# Fitting a nanobody to a DUF3024 protein

This site asks a binder to satisfy nonpolar and charged groups that lie side by side. The target, a DUF3024 domain-containing protein from Amycolatopsis, presents leucine, valine and proline among arginines and a glutamate, spread over helices, strands and loops. Covering the nonpolar groups risks stripping water from their polar neighbors, which then need new partners.

Target sequence: MAIPELALRQIERWCAQRVPEHLRDRLRVECRVRDGVVTIVELRTDDDSEQGIAQLRFDEFGIWSMLRSDGRGGWLADPDAPVASTPPPLLSEI

Starting nanobody (VHH): QVQLQESGGGLVQAGGSLRLSCAASGSILSINSAGWYRQAPGKQREFVAISLTVSTYYAGSVKGRFTISRDNAKNTVYLQMNSLEPEDTAVYYCNVNQGDDNYWGQGTQVTVSA

Computed backbone of the complex, before any changes:
Amino acid sequence: MAIPELALRQIERWCAQRVPEHLRDRLRVECRVRDGVVTIVELRTDDDSEQGIAQLRFDEFGIWSMLRSDGRGGWLADPDAPVASTPPPLLSEI
Amino acid sequence: QVQLQESGGGLVQAGGSLRLSCAASGSILSINSAGWYRQAPGKQREFVAISLTVSTYYAGSVKGRFTISRDNAKNTVYLQMNSLEPEDTAVYYCNVNQGDDNYWGQGTQVTVSA
Repeated sequence: MAIPELALRQIERWCAQRVPEHLRDRLRVECRVRDGVVTIVELRTDDDSEQGIAQLRFDEFGIWSMLRSDGRGGWLADPDAPVASTPPPLLSEI
Repeated sequence: QVQLQESGGGLVQAGGSLRLSCAASGSILSINSAGWYRQAPGKQREFVAISLTVSTYYAGSVKGRFTISRDNAKNTVYLQMNSLEPEDTAVYYCNVNQGDDNYWGQGTQVTVSA
């Protein structure tokens, strides 16, 4: 199921707010959309490295869930993370 | 509203260490970032260190000597300053961003004597 446009804008706004403006030429947070999965990563432009933050997943029932980065390029379920019909409850738990 | 209180500044000899603390209180929901800035007499405030969602980033002049860390249970951010030099003398300010809001502490003086 396609990600609702409002939900994507909420995730994009959250990503844009991670880094203060004066550092955004060196650091940024991006969201990358593939099917019902939004992968959130942190980029360092000085060495072109990246580090995962979270994956938000939108299922066929219209429910969002979250995986967290394990710090090693992988993703972990967080059993305490909420599921919700919109992104903000998950974004607030990252 | 979020209130920030810095502590841990003082006078130290070159080569010494200090640990700054910044305790956040008030309406704390979801902090975007927390960091440290400093202002020496007659100079502009400059970036020192920032703690982002998953990583940290440092100004070149302090990298390898300073370490930022957070204790989320206490809503406190720390700056461990090692190998201090007289050029590190400044008022150090804590900064927290939450949503669209930007909060500053009142500052704590760090003075490094030769």

All structures here, and every gain, loss or neutral result, are computed rather than measured. Residues are numbered sequentially along each chain, not by an antibody scheme.

In the starting model, the binder's CDR2 lies across target Pro20, Leu23, Leu27 and the strand residues around Glu42. CDR1 meets target Gln17 and Arg18, CDR3 reaches target Arg13 and Gln17, and the framework covers target His22 and Leu23. Each round makes one mutation in the template, the best design so far, and is judged against it.

## Round 1

What happens when L52P puts a proline into CDR2?

Prediction: The variant comes out behind. Binder Leu52 rests against target Leu27 and Glu42, whereas proline meets target Arg18, and the hydrogen bonds from CDR1 rearrange. Proline is shorter and restricts the backbone, so it may both vacate leucine's place and reshape the loop. The template keeps Leu52.

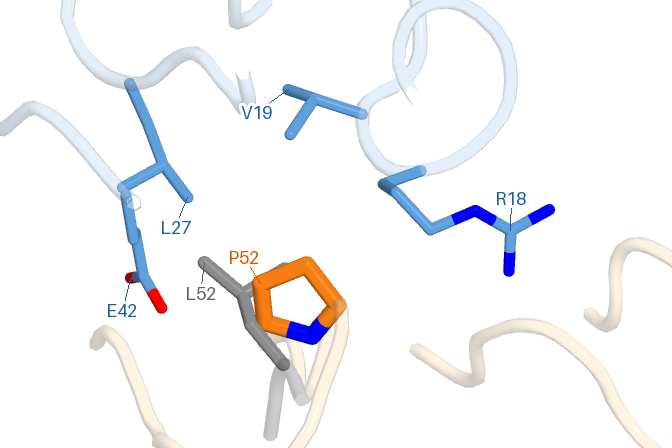
L52P, with the old side chain in gray, the new one in orange, and target Arg18, Val19, Leu27 and Glu42 in blue. The close-ups each come from a single predicted structure, whose polar contacts are dashed; only those that persist from model to model count as bonds in the text.

## Round 2

How does shortening a CDR1 side chain with I31A affect the design?

Prediction: The mutation is predicted to be tolerated. Isoleucine and alanine both only graze target Arg18, although binder Leu52 loses contact with target Glu42. Isoleucine's bulk seems to contribute little here. With no clear gain, the template stays as it is.

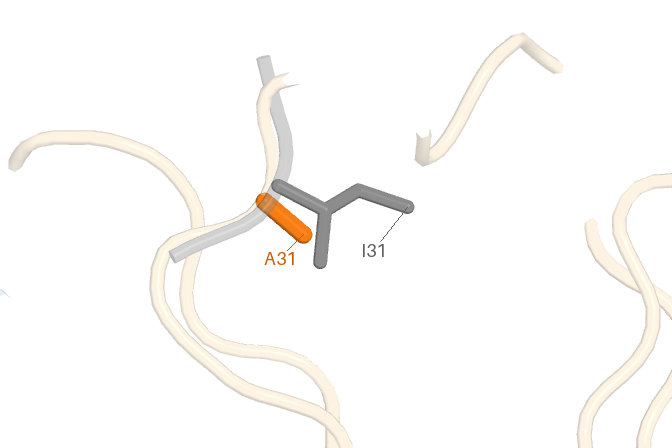
I31A in the binder, with no target residue near enough to be drawn.

## Round 3

What comes of S55N, which exchanges a hydroxyl for an amide in CDR2?

Prediction: Predicted affinity decreases. Like serine, asparagine hydrogen-bonds to target Glu42, and it also presses against that residue, while binder Val54 loses its own contact there. The larger amide may unsettle its neighbor's fit. The mutation is dropped.

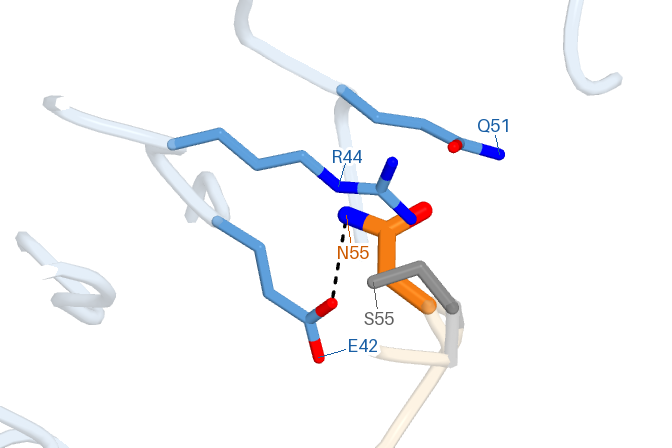
S55N beside target Glu42, Arg44 and Gln51.

## Round 4

How does CDR2 respond to the positive charge of L52R?

Prediction: The mutation is predicted to be severely damaging. Leucine contacts target Leu27 and Glu42, but the arginine variant cannot be placed reliably, so its contacts are unknown. A long, charged side chain probably fits this partly nonpolar spot poorly, despite the nearby glutamate. Leu52 stays.

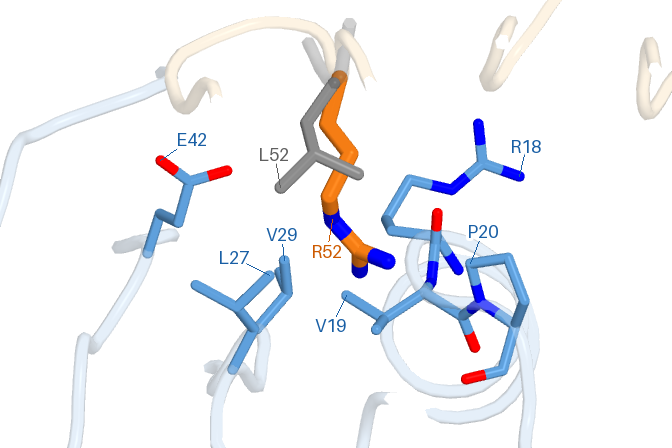
L52R laid onto the earlier design's pose, among target Val19, Leu27, Val29 and Glu42.

## Round 5

What does N97L do by making a CDR3 position nonpolar?

Prediction: It is computed to be favorable. Asparagine scarcely reaches target Pro20, while leucine lies against both Val19 and Pro20 of that loop. Covering these nonpolar residues with hydrocarbon plausibly explains the gain. Other contacts shift too: binder Thr53 moves from target Ile53 to Trp14 and Ile94, and binder Asn32 loses its hydrogen bond to target Arg18. N97L enters the template.

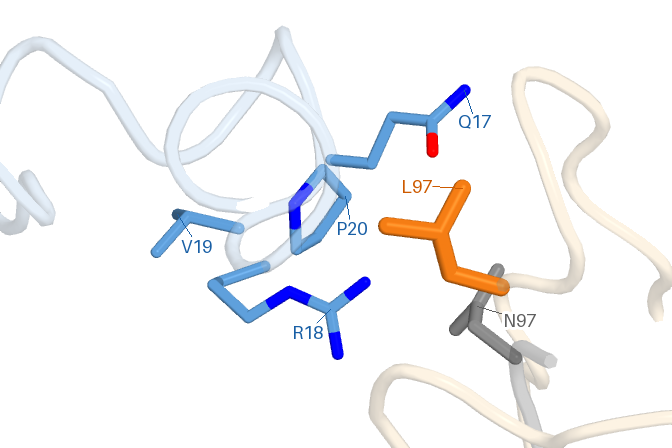
N97L next to target Gln17, Arg18, Val19 and Pro20.

## Round 6

What follows when G99R adds a long side chain to CDR3?

Prediction: Predicted affinity is essentially unchanged. Arginine, like glycine, only brushes target Gln17. Elsewhere, binder Thr53 returns to target Ile53 and gains a backbone hydrogen bond to target Glu42, at the expense of other contacts. The added charge apparently finds no partner, and the template keeps Gly99.

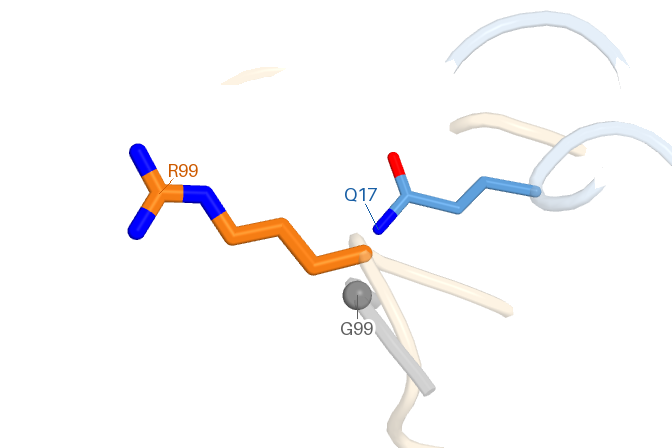
G99R near target Gln17.

## Round 7

What difference does the extra methyl group of S55T make in CDR2?

Prediction: The mutation is predicted to strengthen binding. Threonine keeps serine's hydrogen bond to target Glu42, adds another through its backbone, and nestles against target Glu42 and Arg44. Binder Leu52 also gains contact with target Val19 and Leu27. Threonine's branch may steady the loop and fill space while holding the hydroxyl near the carboxylate. The template now carries S55T and N97L.

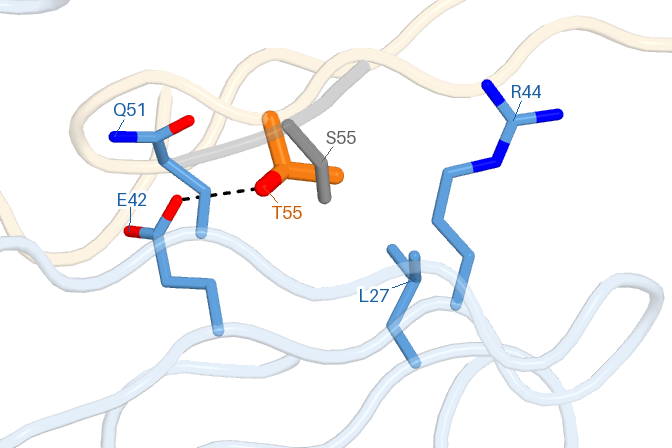
S55T with target Leu27, Glu42, Arg44 and Gln51, the old binder laid onto the new pose.

## Round 8

How does T53V fare, replacing a CDR2 hydroxyl with a methyl?

Prediction: It comes out level with the template. Valine gives up threonine's side-chain hydrogen bonds to target Arg18 and Glu42, but retains the backbone bond to Glu42 and the contact with target Ile53. Binder Ser30 gains contacts as binder Asn32 loses some. The hydroxyl appears dispensable, perhaps because backbone and shape matter more here. Thr53 is retained.

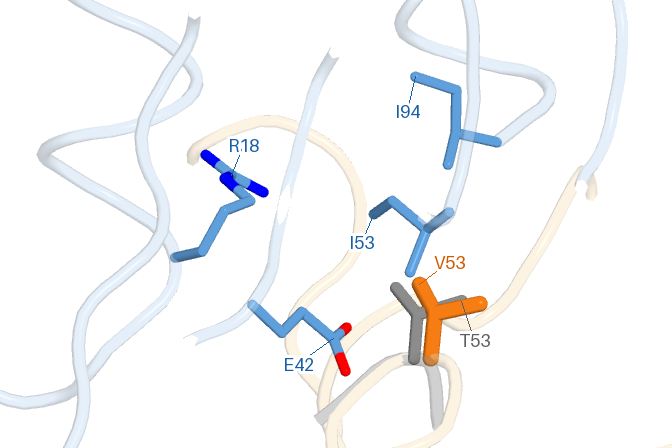
T53V among target Arg18, Glu42, Ile53 and Ile94.

## Round 9

What is the effect of an aromatic ring in CDR3, through L97F?

Prediction: The change is computed to be neutral. In this template leucine touches target Pro20; phenylalanine extends over target Arg18 and Val19 as well, and binder Ser33 gains a hydrogen bond to the Arg18 backbone. Leucine may already supply most of the useful nonpolar cover, and it remains in place.

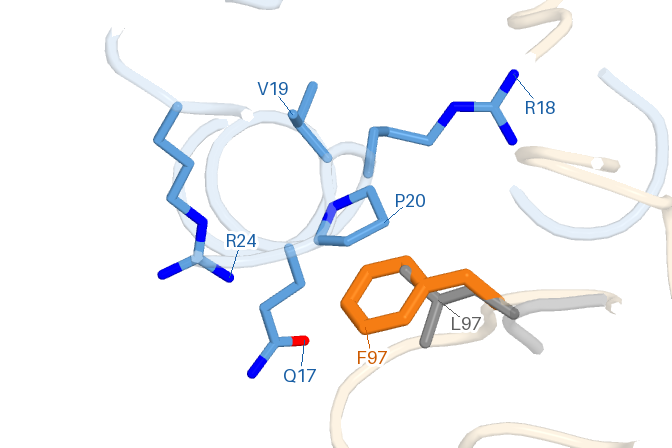
L97F beside target Arg18, Val19, Pro20 and Arg24.

## Round 10

What happens when V54S makes a CDR2 residue smaller and polar?

Prediction: Serine is predicted to be tolerated. It preserves the backbone hydrogen bond to target Glu42 and the contact with target Gln51, losing the one with target Ile53. This suggests that the position works largely through its main chain. The template keeps Val54.

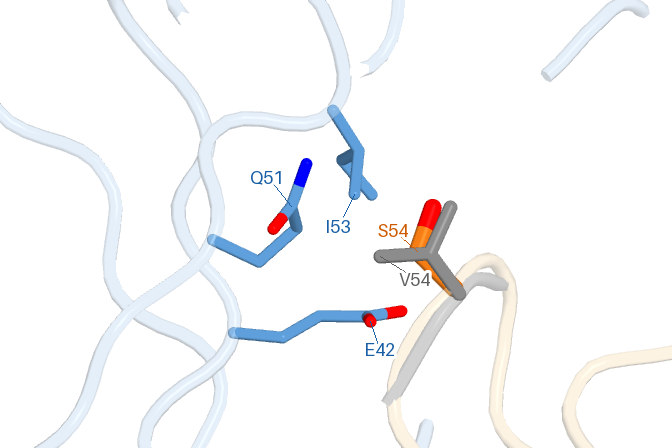
V54S with target Glu42, Gln51 and Ile53.

## Round 11

How does the design respond to a CDR1 hydroxyl introduced by I31S?

Prediction: Predicted affinity increases. Isoleucine offers a backbone hydrogen bond to target Arg18. Serine keeps it, adds hydrogen bonds to target Trp14 and the backbone of target Leu91, and sits against target Ser92. Nearby, binder Ser33 bonds to the Arg18 backbone, while binder Asn32 lets go of target Gln17 and Arg18. Since alanine is neutral here, albeit in an earlier template, the hydroxyl probably matters more than the smaller size. I31S joins S55T and N97L.

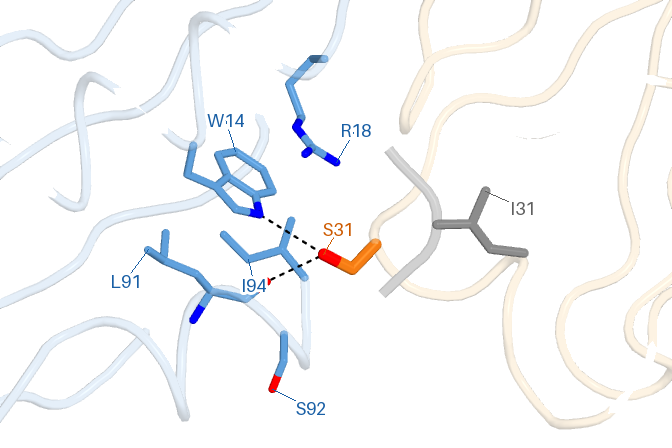
I31S with target Trp14, Arg18, Leu91 and Ser92, the old binder laid onto the new pose.

## Round 12

What results from trading a CDR2 aromatic ring for an acid with Y57D?

Prediction: The variant comes out neither ahead nor behind. Tyrosine lies along target Leu23, Arg26 and Leu27 and hydrogen-bonds to Arg26. Aspartate still touches Leu27 and forms salt bridges with target Arg26 and Arg44. The charge pairing may just offset the lost cover and the cost of dehydrating an acid. Tyr57 stays.

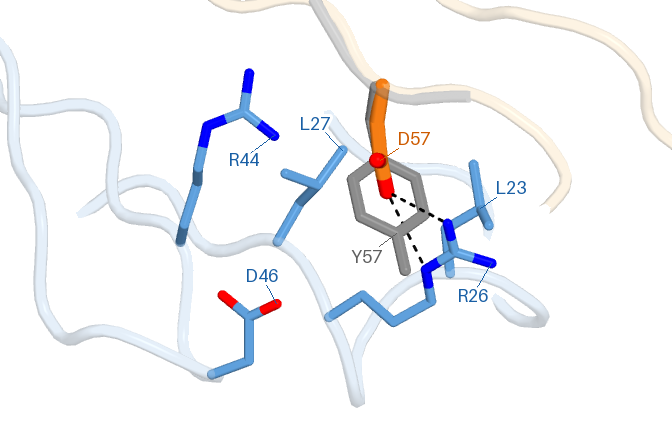
Y57D among target Leu23, Arg26, Leu27 and Arg44.

## Round 13

What does L52R do in CDR2 of the present template?

Prediction: It falls far behind in the prediction. Leucine now contacts target Val19 and Glu42, and arginine again yields no trustworthy model of the complex. The repeat suggests a mismatch with the position itself, whichever template carries it. The mutation is discarded.

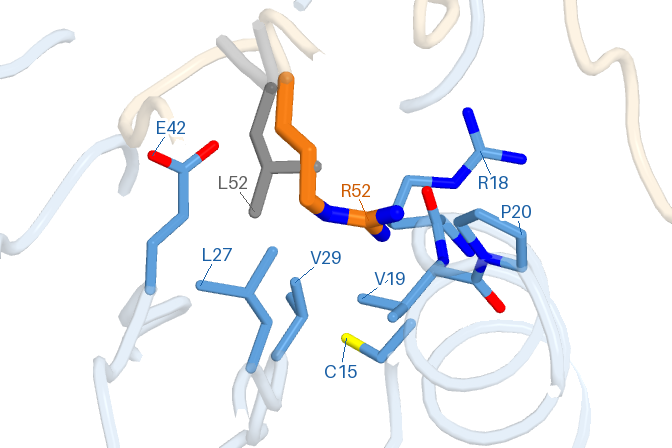
L52R laid onto the earlier design's pose, near target Cys15, Val19, Leu27, Val29 and Glu42.

## Round 14

How does S33L, a larger and nonpolar residue in CDR1, affect the design?

Prediction: It is computed to be strongly unfavorable. Serine's hydrogen bond to the backbone of target Arg18 gives way to a contact with target Pro20, and binder Phe47 parts from target His22. Leucine probably crowds the site while denying a backbone group its partner. The template keeps Ser33.

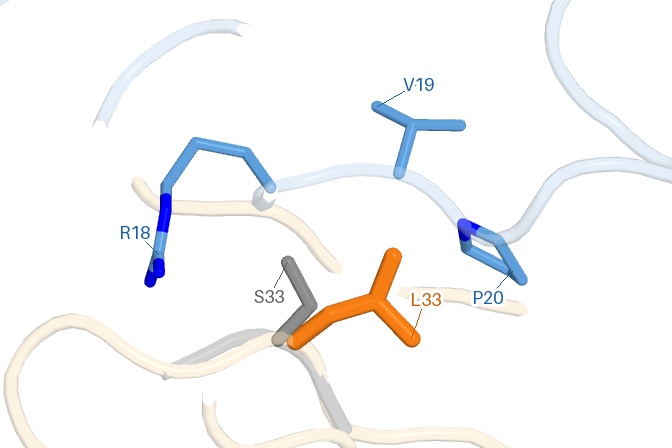
S33L beside target Arg18, Val19 and Pro20.

## Round 15

What happens when L52F makes this CDR2 side chain aromatic?

Prediction: Predicted affinity decreases sharply. Phenylalanine still meets target Glu42 but touches target Leu27 in place of Val19, and binder Val54 loses its backbone hydrogen bond to Glu42. The rigid ring may push the loop out of position, so nonpolar character alone seems insufficient. Leucine is retained.

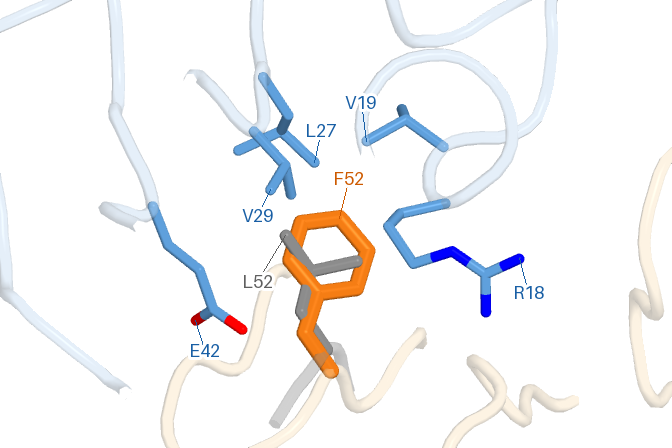
L52F among target Val19, Leu27, Val29 and Glu42.

## Round 16

How does an amide compare with threonine in CDR2, in T55N?

Prediction: The mutation is predicted to weaken binding greatly. Asparagine maintains the backbone and side-chain hydrogen bonds to target Glu42 and the contact with target Arg44. It no longer fits closely against Glu42, which binder Val54 now touches. Poorer shape matching is plausible, though these small shifts do not explain so large a loss. Thr55 stays.

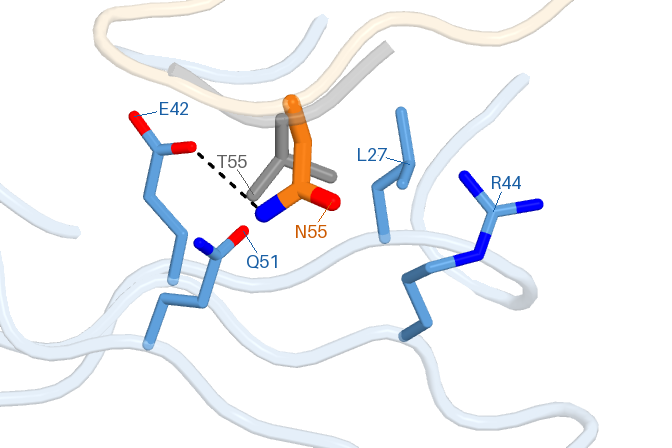
T55N with target Leu27, Glu42, Arg44 and Gln51.

## Round 17

What does the double ring of tryptophan bring to CDR2 in L52W?

Prediction: The variant comes out far behind. Tryptophan keeps leucine's contacts with target Val19 and Glu42 and reaches target Leu27, Arg28 and Val29. However, binder Phe47, Val54 and Thr55 lose touch with target His22, Gln51 and Arg44, respectively. The ring seems to win its contacts by wedging other parts of the interface apart. It is not carried forward.

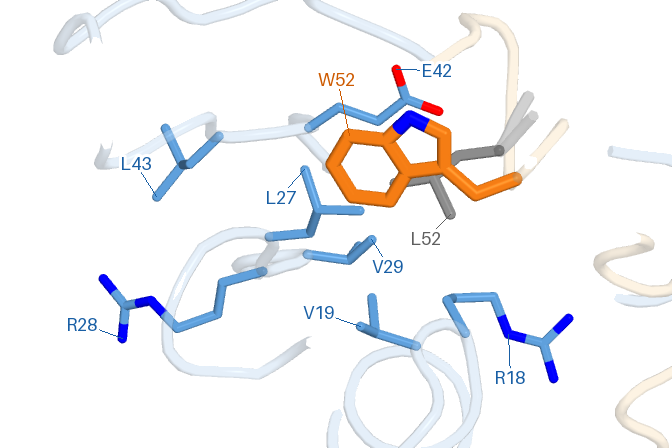
L52W among target Val19, Leu27, Arg28, Val29 and Glu42.

## Round 18

What is the effect of T55R, which places a long, basic side chain in CDR2?

Prediction: It is predicted to be highly damaging. Arginine retains the backbone hydrogen bond to target Glu42, but its side chain bonds to that residue's backbone and to target Ser49, and lies against target Arg44 and Gln51. Threonine's hydroxyl bond to the carboxylate is gone, and no salt bridge replaces it. Arginine probably overshoots the acid and brings like charges together. The template is unchanged.

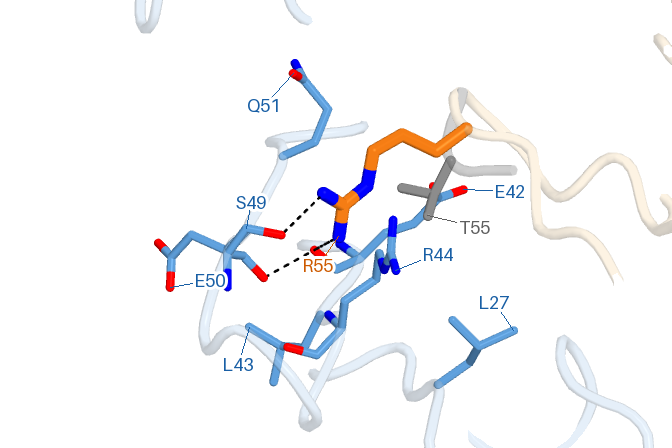
T55R beside target Glu42, Arg44, Ser49 and Gln51.

## What does this target want from a binder?

The best design combines I31S, S55T and N97L. It comes out far ahead of the starting nanobody in the prediction, and its interface is modelled with confidence.

Final sequence: QVQLQESGGGLVQAGGSLRLSCAASGSILSSNSAGWYRQAPGKQREFVAISLTVTTYYAGSVKGRFTISRDNAKNTVYLQMNSLEPEDTAVYYCNVLQGDDNYWGQGTQVTVSA

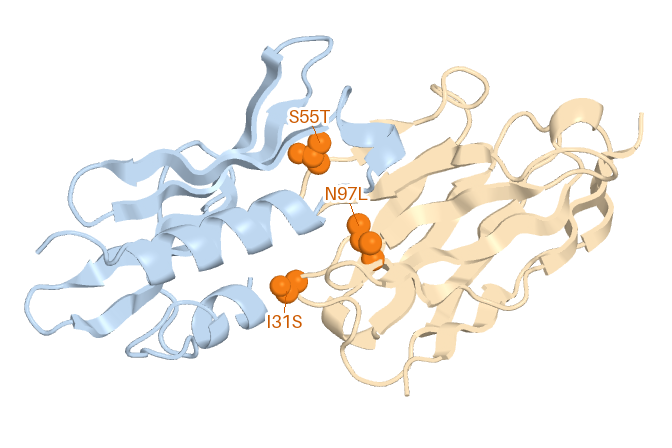
The final complex, with the target in pale blue, the binder in pale orange and the side chains that differ from the start as orange spheres.

The predictions favor a CDR2 that fits closely around target Glu42, with backbone hydrogen bonds from binder residues 53 to 55. Among the side chains tried, binder position 55 does best with threonine's compact, branched hydroxyl, and position 52 with leucine against target Val19. In CDR1, they favor small hydroxyl residues: Ser31 for target Trp14 and the Leu91 backbone, and Ser33 for the target's Arg18 backbone.

Nonpolar cover is favored over target Val19 and Pro20, where leucine or phenylalanine serves at binder position 97. Binder Tyr37, Phe47 and Ile50 cover the target's Pro20, His22 and Leu23 patch, though no round tests them. Binder positions 53, 54, 57 and 99 each accept the alternative tried, without predicted gain.

The predictions disfavor proline, arginine or aromatic rings at binder position 52, asparagine or arginine at 55, and leucine at 33. At these positions, they favor side chains of matching size and shape over added bulk or a charge opposite to the target's.